# Shaping a helical minibinder for a DUF2383 protein

The starting design is a 77-residue, three-helix minibinder set against a DUF2383 domain-containing protein from Eubacteriales. All structures and binding outcomes here are computed predictions, with no affinity measurements behind them.

Target: MKDNKTDSIRLLRETNAGIQMGVSSLEDIIGSIQNQELRDLMSRAKTEHEKLGNEAHRLLHFYGSDTKEPHPVAKVMSSVKTNVMLAADPNDSTAAGLITDGCNMGIKNLNKYLNEYGNASPLVSALTRRVIRSEEKLCEDVRAYL

Starting design: MREAKLRRAKRRLVRLFYRGLRHVDAWLELGSEEDIEAAEEDQEELERTIEAAGMAQPGLSLAQQIANAVILALASQ

In silico complex, binder last:
């Protein structure tokens, strides 16, 4: 069975872009969190995303591919949303809601890309699934703070 | 005169922010190039509206400038 190099690169680029967006979102939110347990949870999630991002970069390097940055407008508008929502209601529940929304969107998009790039190598597909599981765990972990 | 111009700018900022955000959400969900392009246009209009209203804050990131402008506009309603 062939590893479709094109599918592998495309899935990997989207996976890395999603990881970078997740890190950016967590960075925007962590400073506003008042409950220390929630802040620690989000910091651990950010660290986990950074580790997954390092794996994605190594695989992109292996394939000789550049990275895909999150689309600039999506990054800007997401950051604006975060700042606006937290300015209007600065509490841990608002932060948990923002994280929940981001996690659900990430889970949906990454599963869509797994289906679209179904011929990607097992190594790349496994990385994407690990990111999905990380997003699922984060979504579950913040639920008590909603 | 100046107050009316500012009120119109504030209403536009709120409208453009929510419209741009809806386009980004749609692009994230569906992958449509049309939606991401529309979001880019909305961001450009936000920038122009901020500049025209005298709300520019050189030295701050674009995201922070838009956020500050939208926060101010929302507080005015």

All three binder helices meet a largely hydrophobic target helix spanning V73 to A87. Helix 1 also reaches target M105, K108 and K112, while helix 2 covers target H71 and V73. Every replacement is made in the binder and compared with the working design, the best so far.

## Trial 1: W27Y/L28F/A63V

W27 rests on target H71 and A74, L28 on target M105, and A63 on target V76. The variant is a better predicted binder and becomes the working design.

Y27 hydrogen-bonds to target H71 as E40 lets go of it. F28 adds target A74, and V63 extends to target S79 and V80. Fuller hydrophobic coverage may help, though no single replacement can be credited.

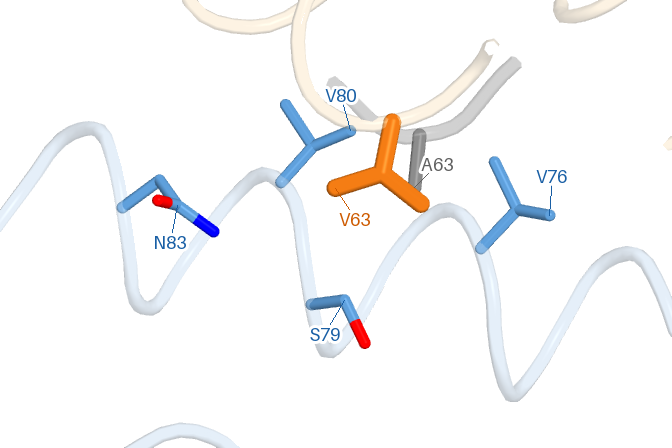
A63V beside target V76, S79, V80 and N83, with the old side chain gray, the new one orange and target residues blue. Throughout, dashed lines are the polar contacts of just the one model drawn; the text counts only contacts that most of the models share.

## Trial 2: L21K/A39E/L74Y

L21 lies against target M77 and K81, A39 meets target V73, and L74 grazes target V84. Binding is predicted to be severely impaired.

No reliable pose emerges. Lysine may be repelled by target K81, and glutamate may pay to bury its charge against valine.

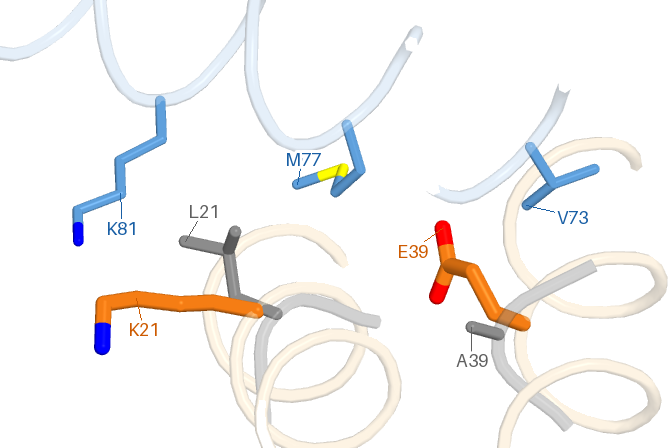
L21K and A39E with target V73, M77 and K81.

## Trial 3: G31R/L46V/A67G

Loop residue G31 has no lasting target contact, L46 touches target M77, and A67 sits on target N83. This combination comes out behind in the prediction.

The binder shifts, V46 loses target M77, and R31 and G67 only brush the target. Shorter side chains probably loosen the packing, and glycine may destabilize helix 3.

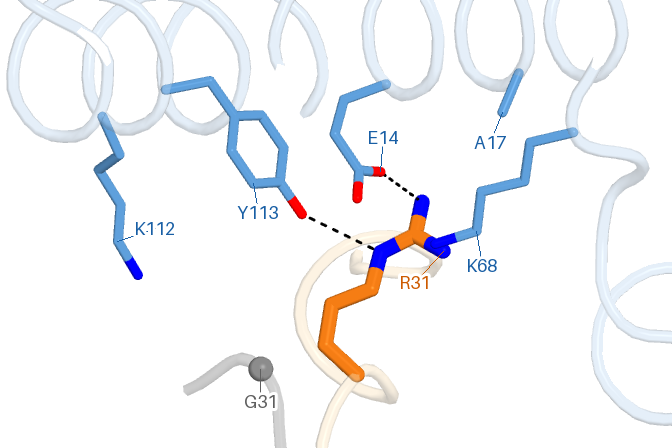
G31R with target E14, A17, K68, K112 and Y113.

## Trial 4: E29W/L62V/V70F

E29 lightly touches target K108, N109 and K112, L62 skims target V76, and V70 packs against target V84. The variant is far less likely to bind, by the model.

Its placement is uncertain, so contacts cannot explain the result. Either new aromatic ring could crowd the interface.

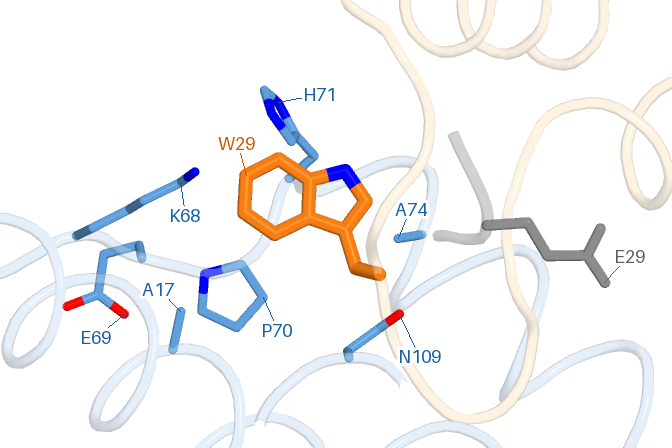
E29W laid onto the earlier design's pose, near target H71, A74 and N109.

## Trial 5: L30F/V63I/Q64H

L30 and Q64 brush target K112 and N83, respectively, while V63 covers target V76, S79 and V80. The replacements are predicted to be roughly neutral.

I63 keeps the same partners, and F30 and H64 stay peripheral. Isoleucine, branched and nonpolar like valine, seems an adequate substitute.

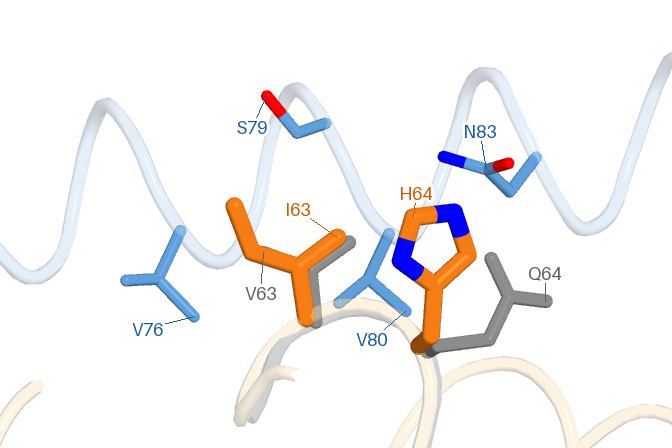
V63I and Q64H with target V76, S79, V80 and N83.

## Trial 6: F28M/Q43M/L62M

F28 contacts target A74 and M105, Q43 lies on target V73 and V76, and L62 grazes target V76. Predicted binding hardly changes.

M28 trades target A74 for M21 and gains a backbone-mediated hydrogen bond with target N109. M43 adds target M77, but Y27 loses its hydrogen bond. Flexible methionine appears to fit, with gains and losses perhaps cancelling.

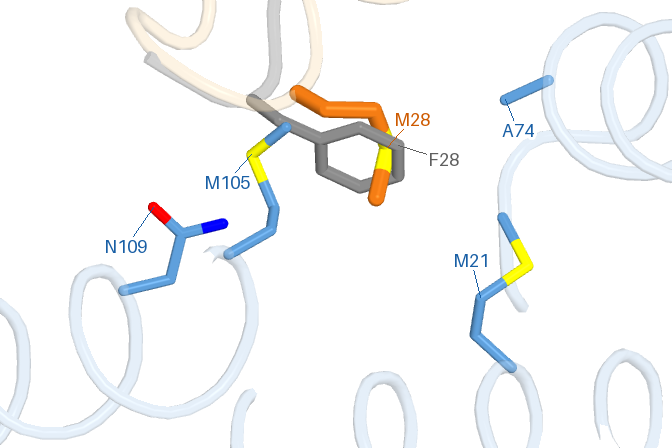
F28M with target M21, A74, M105 and N109.

## Trial 7: E29Y/L46V/Q64S

E29 sits loosely by target K108, N109 and K112, L46 meets target M77, and Q64 skims target N83. The result is a poorer predicted binder.

In a shifted pose, Y29 packs on target G18, G106 and L110 and hydrogen-bonds to target E135, while binder D25 nears the like-charged target D101. V46 again loses target M77, suggesting that valine is too short.

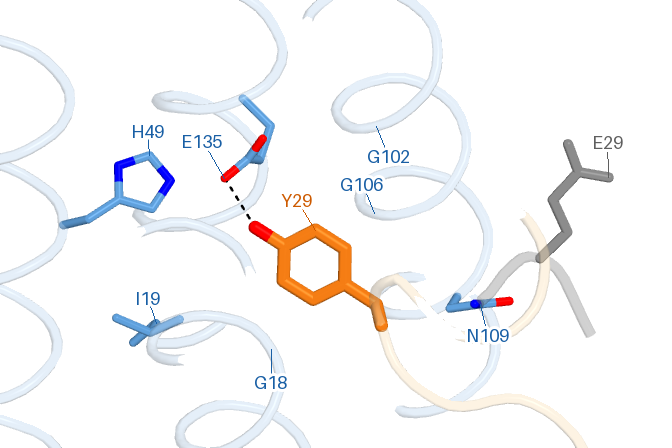
E29Y, with the old binder laid onto the new pose, near target G18, G106, N109 and E135.

## Trial 8: E33Q/Q43K/V63Q

E33 grazes target H71, Q43 contacts target V73 and V76, and V63 spans target V76, S79 and V80. The model predicts impaired binding.

K43 keeps its partners but brings a charge to them, and Q63 loses target V80. Both plausibly suit these valines poorly.

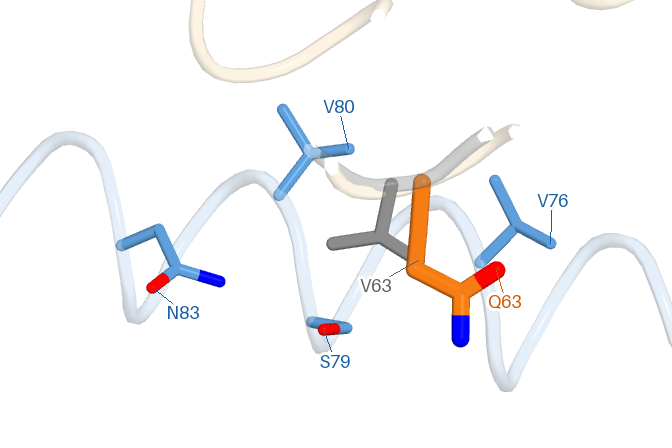
V63Q with target V76, S79, V80 and N83.

## Trial 9: L21W/A39I/V63K

L21 touches target M77 and K81, A39 faces target V73, and V63 rests on target V76, S79 and V80. The variant falls far behind in the prediction.

The model finds no convincing pose. W21 and I39 may be too bulky, and K63 would put a charge on a hydrophobic patch.

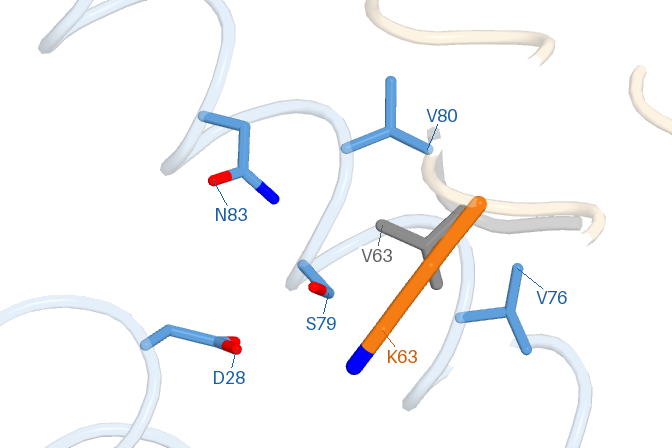
V63K with target D28, V76, S79, V80 and N83.

## Trial 10: L21V/E33V/L62A

L21 lies on target M77 and K81, while E33 and L62 just reach target H71 and V76, respectively. The design is about as likely to bind as before, by the model.

V21 retains only target K81, and V33 and A62 make no steady contact. The lost contacts seem dispensable.

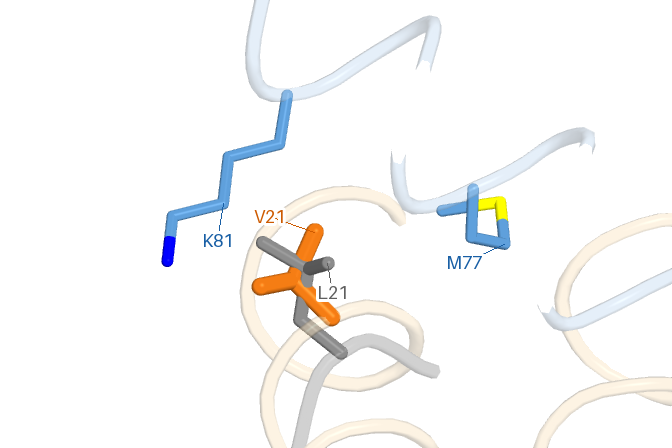
L21V with target M77 and K81.

## Trial 11: E40D/L62F/V63F

E40 packs against target V73, L62 brushes target V76, and V63 covers target V76, S79 and V80. Together the replacements are predicted to be strongly deleterious.

No dependable pose results. Adjacent phenylalanines may overfill the space, and aspartate is less favorable in a helix than glutamate.

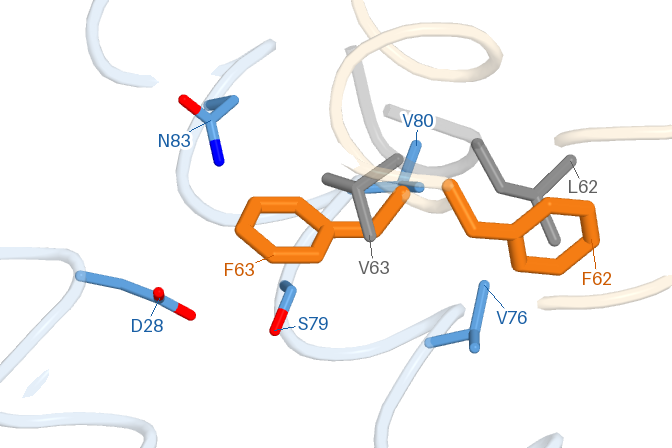
V63F and L62F with target D28, V76, S79, V80 and N83.

## Trial 12: E3S/L21N/I71S

E3 makes no steady target contact, L21 meets target M77 and K81, and I71 lies on target V84 and A87. The variant comes out ahead in the prediction and is the new working design.

N21 keeps leucine's partners, S71 barely reaches the target, and S3 stays clear. The contacts do not explain the gain, though a neutral amide may suit the neighborhood of target K81.

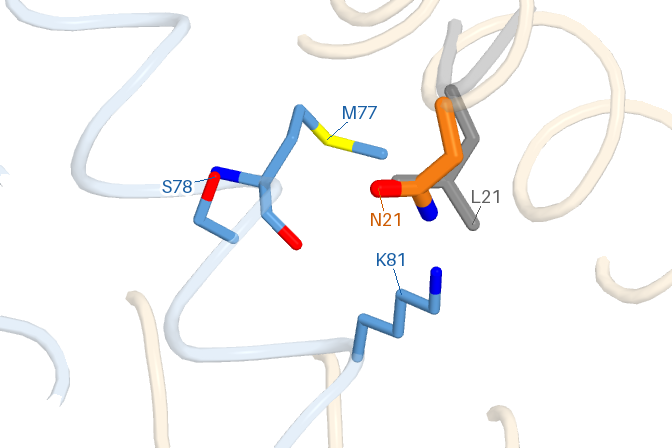
L21N with target M77, S78 and K81.

## Trial 13: Q57E/S61P/S76N

Loop residues Q57 and S61, and S76 in helix 3, lack lasting target contacts. The predicted effect is essentially neutral.

The new side chains also stay off the target, which probably explains the tolerance, although L62 and A67 lose some packing.

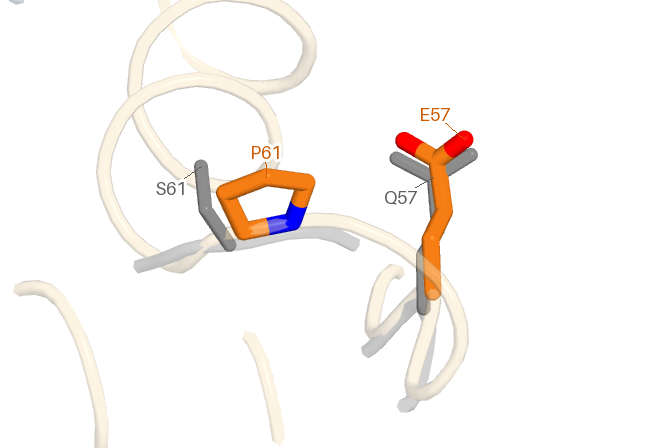
Q57E and S61P, with no target residue close enough to be drawn.

## Trial 14: N21Q/F28L/E40Q

N21 contacts target M77 and K81, and E40 touches target V73. F28 now lies on target M21, A74 and M105, with a backbone-mediated hydrogen bond to target N109. Binding is predicted to improve greatly, making this the working design.

Q21 adds a hydrogen bond to the backbone of target M77, perhaps through its longer reach. L28, the original residue, keeps all but target A74, and Q40 meets target V73 without a charge. Binder F17 also gains target M85. Any of these could contribute.

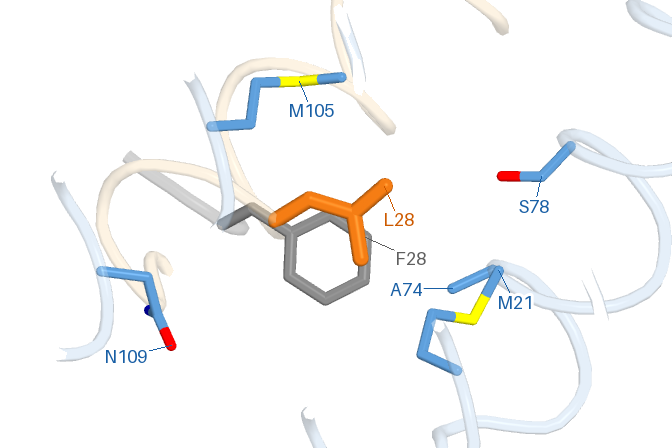
F28L with target M21, A74, S78, M105 and N109.

## Trial 15: F17Y/Q21H/Q43H

F17 packs on target V80, K81, V84 and M85. Q21 lies along target M77 and K81, hydrogen-bonding to the former's backbone, and Q43 meets target V76 and M77. This is a much poorer predicted binder.

Y17 loses target M85, and H43 exchanges target M77 for V73. H21 preserves the hydrogen bond, so that bond alone is insufficient. The added hydroxyl and rigid imidazoles may fit this surface badly.

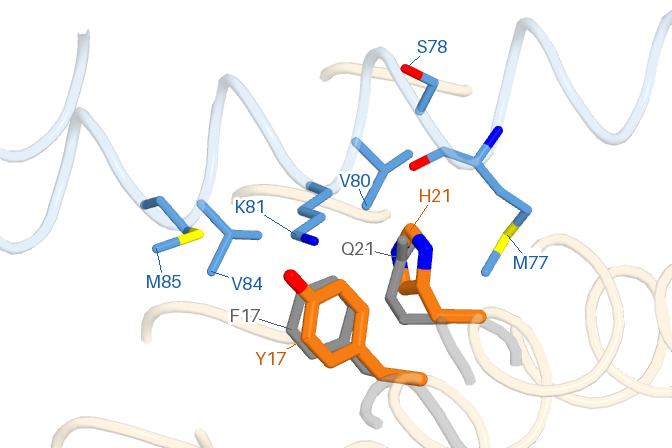
F17Y and Q21H with target M77, S78, V80, K81, V84 and M85.

## Trial 16: Y27S/G31F/Q43F

Y27 covers target H71 and A74, G31 skims target N109 and Y113, and Q43 touches target V76 and M77. By the model, the variant is much less likely to bind.

It has no trustworthy pose. Serine removes aromatic packing, while the phenylalanines may crowd the surface or strain the loop.

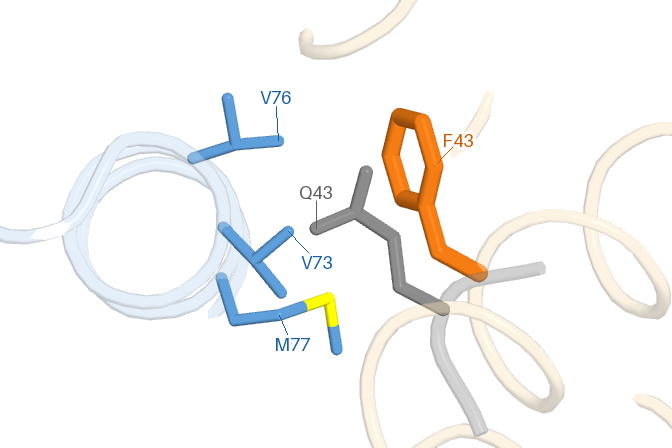
Q43F with target V73, V76 and M77.

## What the target wants

The best design comes from trial 14 and carries E3S/L21Q/W27Y/E40Q/A63V/I71S. It is a far better predicted binder than the start, with a confidently modelled interface.

Final design: MRSAKLRRAKRRLVRLFYRGQRHVDAYLELGSEEDIEAAQEDQEELERTIEAAGMAQPGLSLVQQIANAVSLALASQ

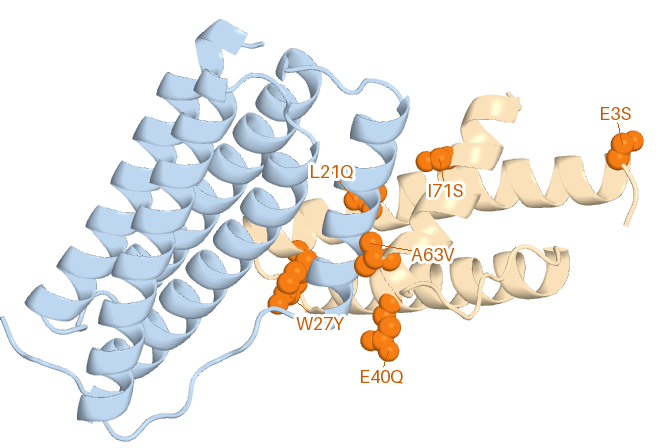
The whole final complex, with the target pale blue, the binder pale orange and side chains differing from the start as orange spheres.

Because replacements come in groups, preferences at single positions are inferences. The predictions favor nonpolar coverage of the target helix: binder F17 over target V80 to M85, V24 and L46 on target M77, I36 on target V73, and I66 and V70 on target V80 and V84. Binder position 63 suits valine or isoleucine, 27 an aromatic ring beside target H71, and 28 a hydrophobic side chain against target M105.

They also favor neutral amides at binder positions 21 and 40, glutamine or methionine at 43, and retaining E29, which forms a salt bridge with target K108. Designs fare worse in the model with charges at binder positions 21, 39, 43 or 63, rings at 21, 29, 43, 63 or 70, larger residues at 31 or 39, or a shorter side chain at 46.